A binder for this DinB superfamily protein from Balneolaceae faces a mixed surface: a largely helical site where acidic and basic side chains lie among tyrosines and aliphatic groups. It has to cover greasy patches without stranding charges away from water or a partner. All structures and binding effects described here were computed and would need confirming by experiment.

Target sequence: MADQKVSREEVTRLIEDAAYLQDEADALQYVIESVPYDQSPPGKRSIGEILLLIDHAQTSYYRSILEDALNSERPTHVDKFAHFEESFDFDGEIEDIQKVLKKISKHRAGVVNAMKNIPLIDWETTIYNDNQQLLLVHLMQQMIRFERGMLKNIASQVMEYSKEKETKREIQQRQQRQQKNGEDPVNNT

Starting binder, 65 residues: GKLSKKTRKAIADEVLDYREALANSSDDEESEEKIRKLLKKTLKKVEKLIAKDRARRGNGGDDDD

The binder met the site with two helices and their connecting loop, and served as the initial lead. Mutations always refer to the binder; the target's residues are marked as such.

## Candidate 1: E20Y and L39Q

With E20Y and L39Q installed, the binder was predicted to be far inferior to the current lead. E20 had rested on target M159, and L39, in the second helix, on target Y20, D23 and E24. The mutant could not be placed reliably, so its contacts were unknown. Losing leucine's nonpolar surface may have hurt, but so may the tyrosine's bulk.

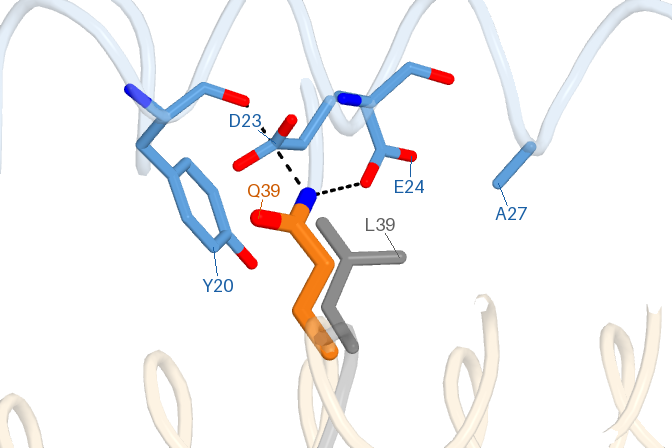
L39Q near target Y20, D23, E24 and A27, with the old side chain gray, the new one orange and target residues blue. Throughout, dashed lines are the polar contacts of just the one model drawn; the text counts only contacts that most of the models share.

## Candidate 2: D27Q and E29D

The D27Q/E29D variant was expected to bind about as well as the current lead. In the loop, Q27 gave up a salt bridge to target K152 and only grazed that area. Nearby, the shorter D29 lost the bridge to target R13. Both charge pairs seemed dispensable, perhaps because water competed for them.

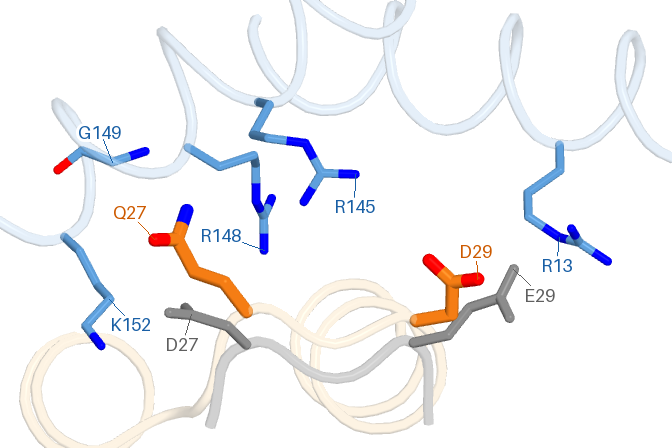
D27Q and E29D with target R13, R145, R148 and K152.

## Candidate 3: L16W and V46I

Predictions placed L16W with V46I below the current lead. In the first helix, L16 had lain against target V31, whereas W16 lay against target V158 and S162. Position 46, in the second helix, kept its contact with target Y30. The large, redirected tryptophan was a plausible cause, although it was not tested alone.

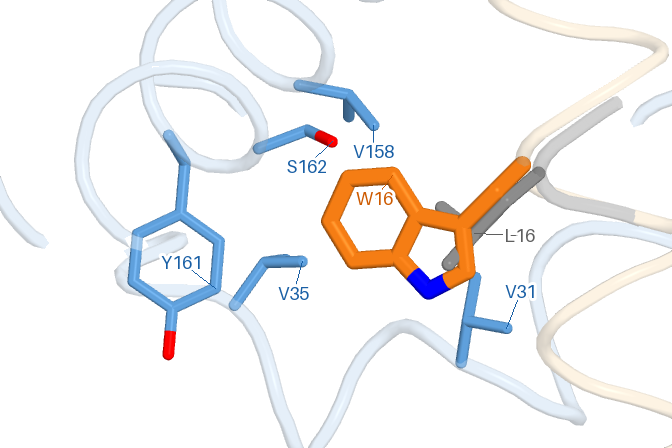
L16W with target V31, V158, Y161 and S162.

## Candidate 4: I11L and I35Q

Our model estimated that I11L with I35Q diminished binding. L11 still met target Y30, and Q35, like the isoleucine before it, only brushed target Y20, now also grazing target R148. Elsewhere, binder S25 gained a hydrogen bond to target K152, while binder R19 left target V158. These small shifts did not clearly explain the decline.

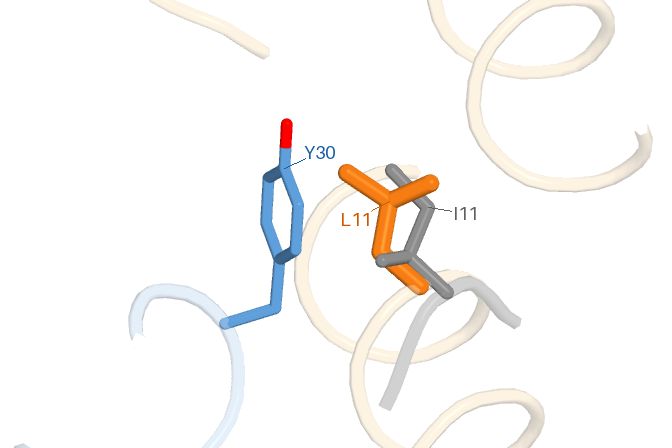
I11L beside target Y30.

## Candidate 5: S26T and D27E

With S26T and D27E installed, the binder was predicted to be roughly equivalent to the current lead. T26 lost serine's faint contact with target K152, and E27 kept its charge but not the salt bridge to that lysine. Again, this part of the loop appeared forgiving.

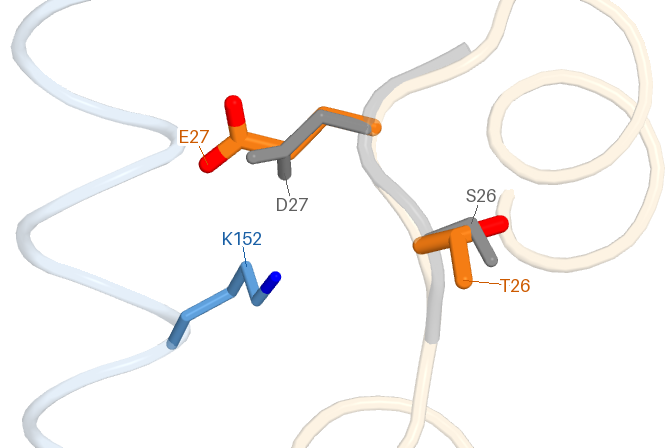
S26T and D27E near target K152.

## Candidate 6: R19L and G58A

The R19L/G58A variant was expected to bind better, and became the current lead. In the first helix, R19 had formed a salt bridge with target E24 while lying against target L28 and V158. L19 gave up the bridge, kept those nonpolar contacts and added target A155. Leucine probably suited this greasy patch better than a charged group did.

Position 58 made no lasting target contact either way, though alanine could have helped by stabilizing its helix. Elsewhere, binder L16 gained contact with target M159, and binder Y18 lost its hydrogen bond to target Y20.

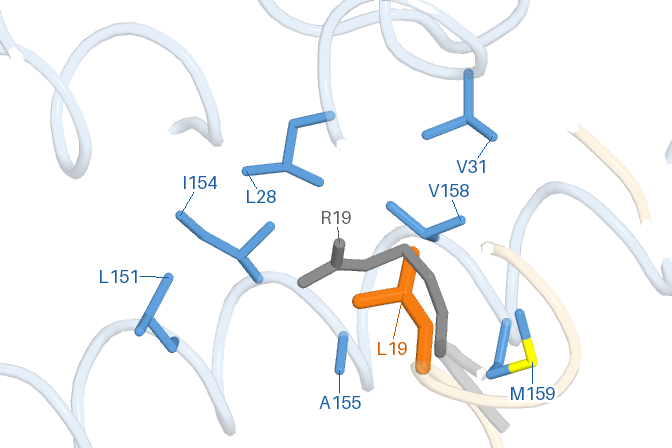
R19L among target L28, V31, L151, A155, V158 and M159.

## Candidate 7: A12E and E20N

Predictions placed A12E with E20N above the current lead, so both first-helix mutations were carried forward. A12 had hardly reached target Y30 and V31; the longer E12 settled against V31, which binder L16 vacated. N20 kept glutamate's contact with target M159. Greater reach at 12 or removal of charge beside the methionine could have helped; the pairing left this open.

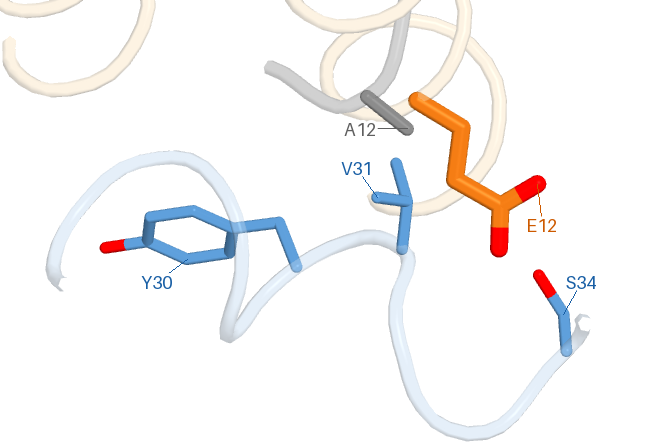
A12E with target Y30, V31 and S34.

## Candidate 8: Y18V and L19V

Our model estimated that Y18V with L19V weakened binding. In the current lead, Y18 lay against target E24 and hydrogen-bonded to it and, once again, to target Y20. V18, short and lacking a hydroxyl, made no lasting contact. V19 kept target A155 and V158 but exchanged target L28 for M159. Losing the tyrosine's interactions was a likely cost.

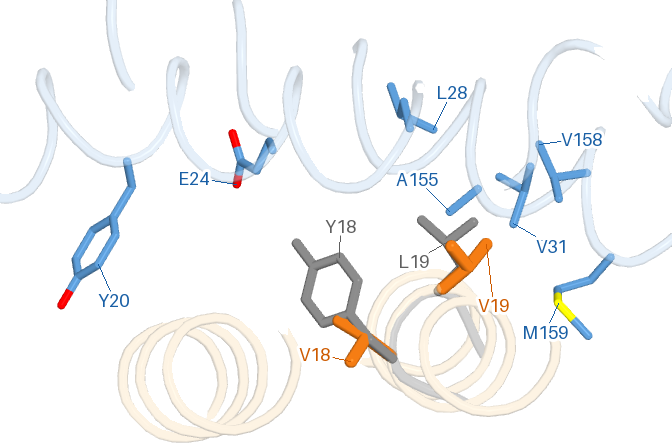
Y18V and L19V with target Y20, E24, L28, A155, V158 and M159.

## Candidate 9: E12Q and L16V

With E12Q and L16V installed, the binder was predicted to roughly match the current lead. Q12 sat on target V31 as E12 had, suggesting that the charge was unnecessary. L16 had by now only skimmed target V158, M159 and S162, and V16 was similarly marginal near target V31 and M159.

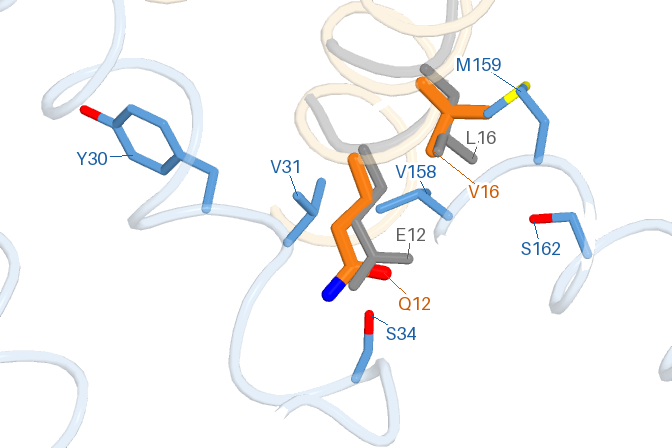
E12Q and L16V with target V31, V158, M159 and S162.

## Candidate 10: D17G and I35M

The D17G/I35M variant was thought to leave binding about unchanged. Position 17, in the first helix, engaged the target in neither form. I35 lay against target Y20 in the current lead, whereas M35 merely grazed target R148, so that packing seemed expendable.

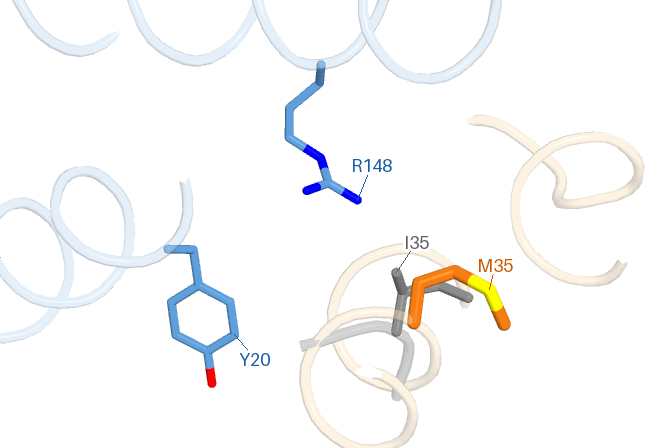
I35M with target Y20 and R148.

## Candidate 11: E12D and L39Y

Predictions placed E12D with L39Y far below the current lead. The shorter D12 scarcely reached target V31. Y39 kept contact with target Y20 and D23 and hydrogen-bonded to the latter's backbone, but lost target E24. Further along the second helix, K40 lost its salt bridge to target D23, and L43 came away from target D23 and D26. The larger ring may have wedged the helix outward, though D12 could have shared the blame.

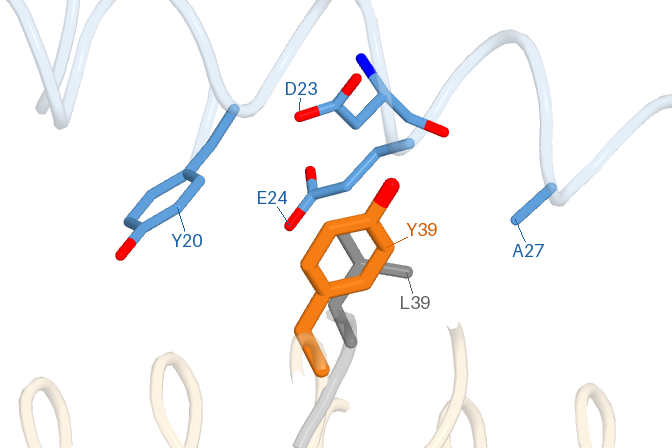
L39Y with target Y20, D23, E24 and A27.

## Candidate 12: L16Q and I35M

Our model estimated that L16Q with I35M left binding much the same. Q16 skimmed target V158, M159 and S162 as leucine had, consistent with a peripheral position open to polar groups. M35 again traded target Y20 for a glancing contact with target R148.

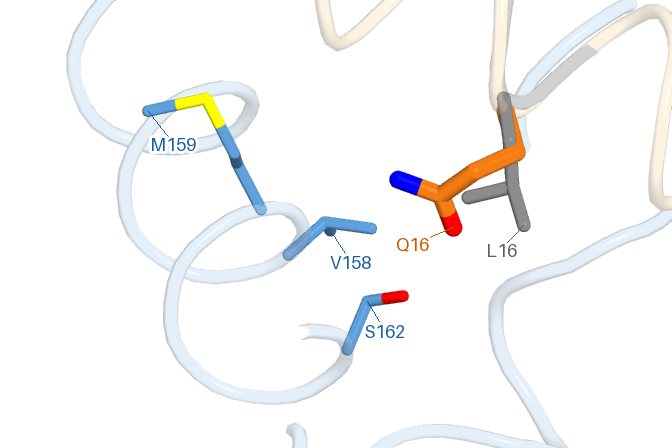
L16Q near target V158, M159 and S162.

## Candidate 13: E12F and L43N

With E12F and L43N installed, the binder was predicted to be on a par with the current lead. F12 kept target V31 and added target S34. N43 replaced leucine's packing on target D23, D26 and A27 with a hydrogen bond to the D23 backbone. Either both were tolerated, or a gain offset a loss.

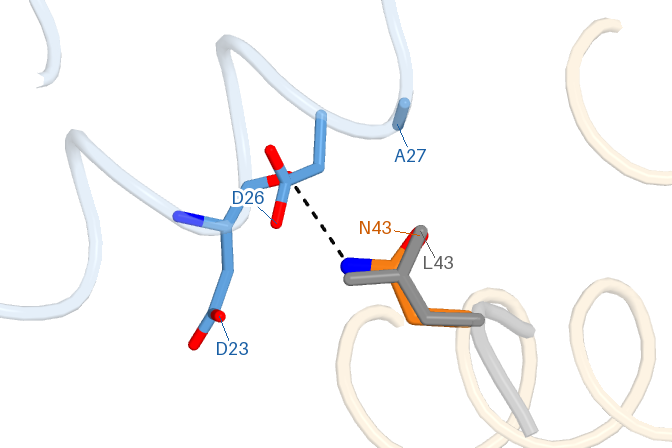
L43N with target D23, D26 and A27.

## Candidate 14: L19I and L22F

The L19I/L22F variant was expected to bind about as well as the current lead. I19 exchanged target L28 for M159, just as V19 had, which pointed further toward Y18V as the cause of candidate 8's decline. In the first helix, F22 kept leucine's contacts with target L151, K152 and A155 and added target R148, without evident benefit.

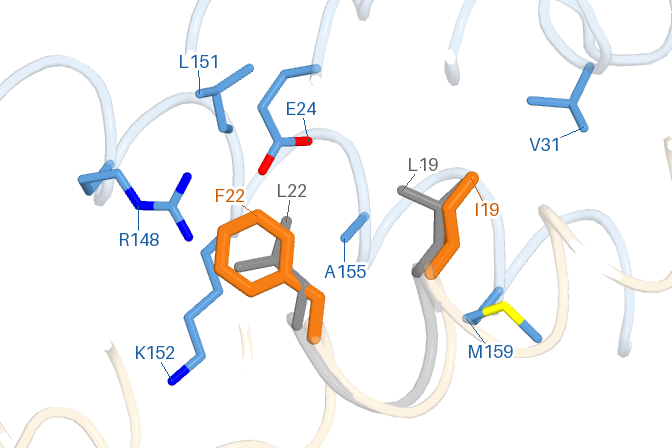
L19I and L22F with target R148, L151, K152, A155 and M159.

## Candidate 15: I11V and D27E

Predictions placed I11V with D27E about level with the current lead. The smaller V11, branched near the backbone like isoleucine, still met target Y30. E27 again lost the salt bridge to target K152 at no apparent cost.

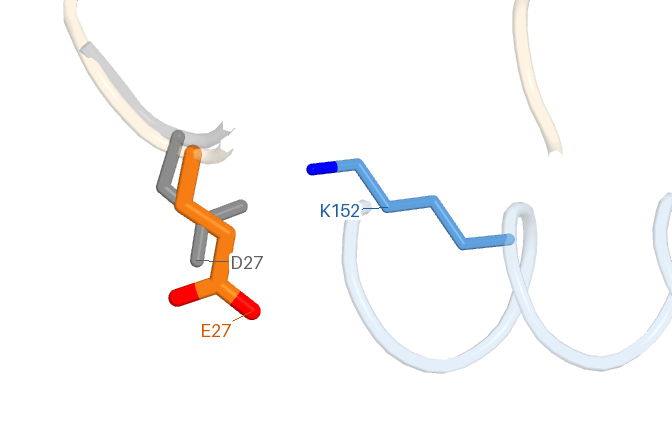
D27E near target K152.

## What this target wants

Candidate 7 was the best design overall, carrying A12E, R19L, E20N and G58A. It was predicted to bind better than the starting binder, through a confidently modelled interface.

Final sequence: GKLSKKTRKAIEDEVLDYLNALANSSDDEESEEKIRKLLKKTLKKVEKLIAKDRARRANGGDDDD

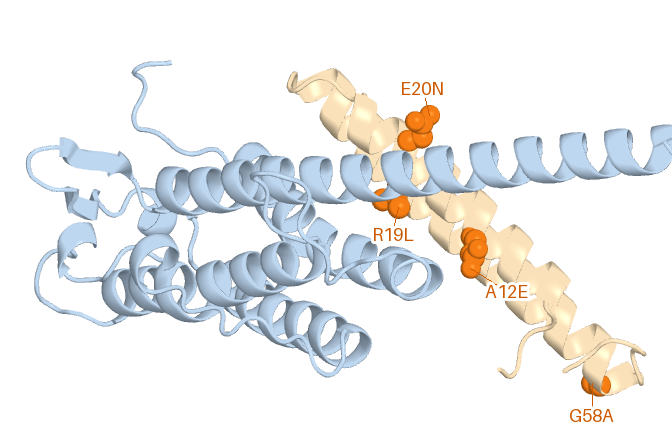
The final complex, with the target pale blue, the binder pale orange and side chains that differ from the start as orange spheres.

The predictions favored nonpolar binder residues at the target's greasy patches: leucine or isoleucine at 19 against target A155 and V158, and leucine or phenylalanine at 22 against target L151. Binder I11, V15, V46 and I50 covered target Y30, although 15 and 50 were never varied. Position 12 appeared to suit side chains long enough to rest on target V31, charged or not, and asparagine served at 20 beside target M159.

The predictions also favored keeping binder Y18 for hydrogen bonding and L39 for its fit against target Y20, D23 and E24. Both replacements of L39 came with large predicted losses, though always alongside another mutation. Tryptophan at 16, tyrosine at 20 and the I11L/I35Q pair also looked best avoided, with individual blame unresolved. The salt bridges from binder 27 and 29 appeared optional; well-fitted packing seemed to matter more.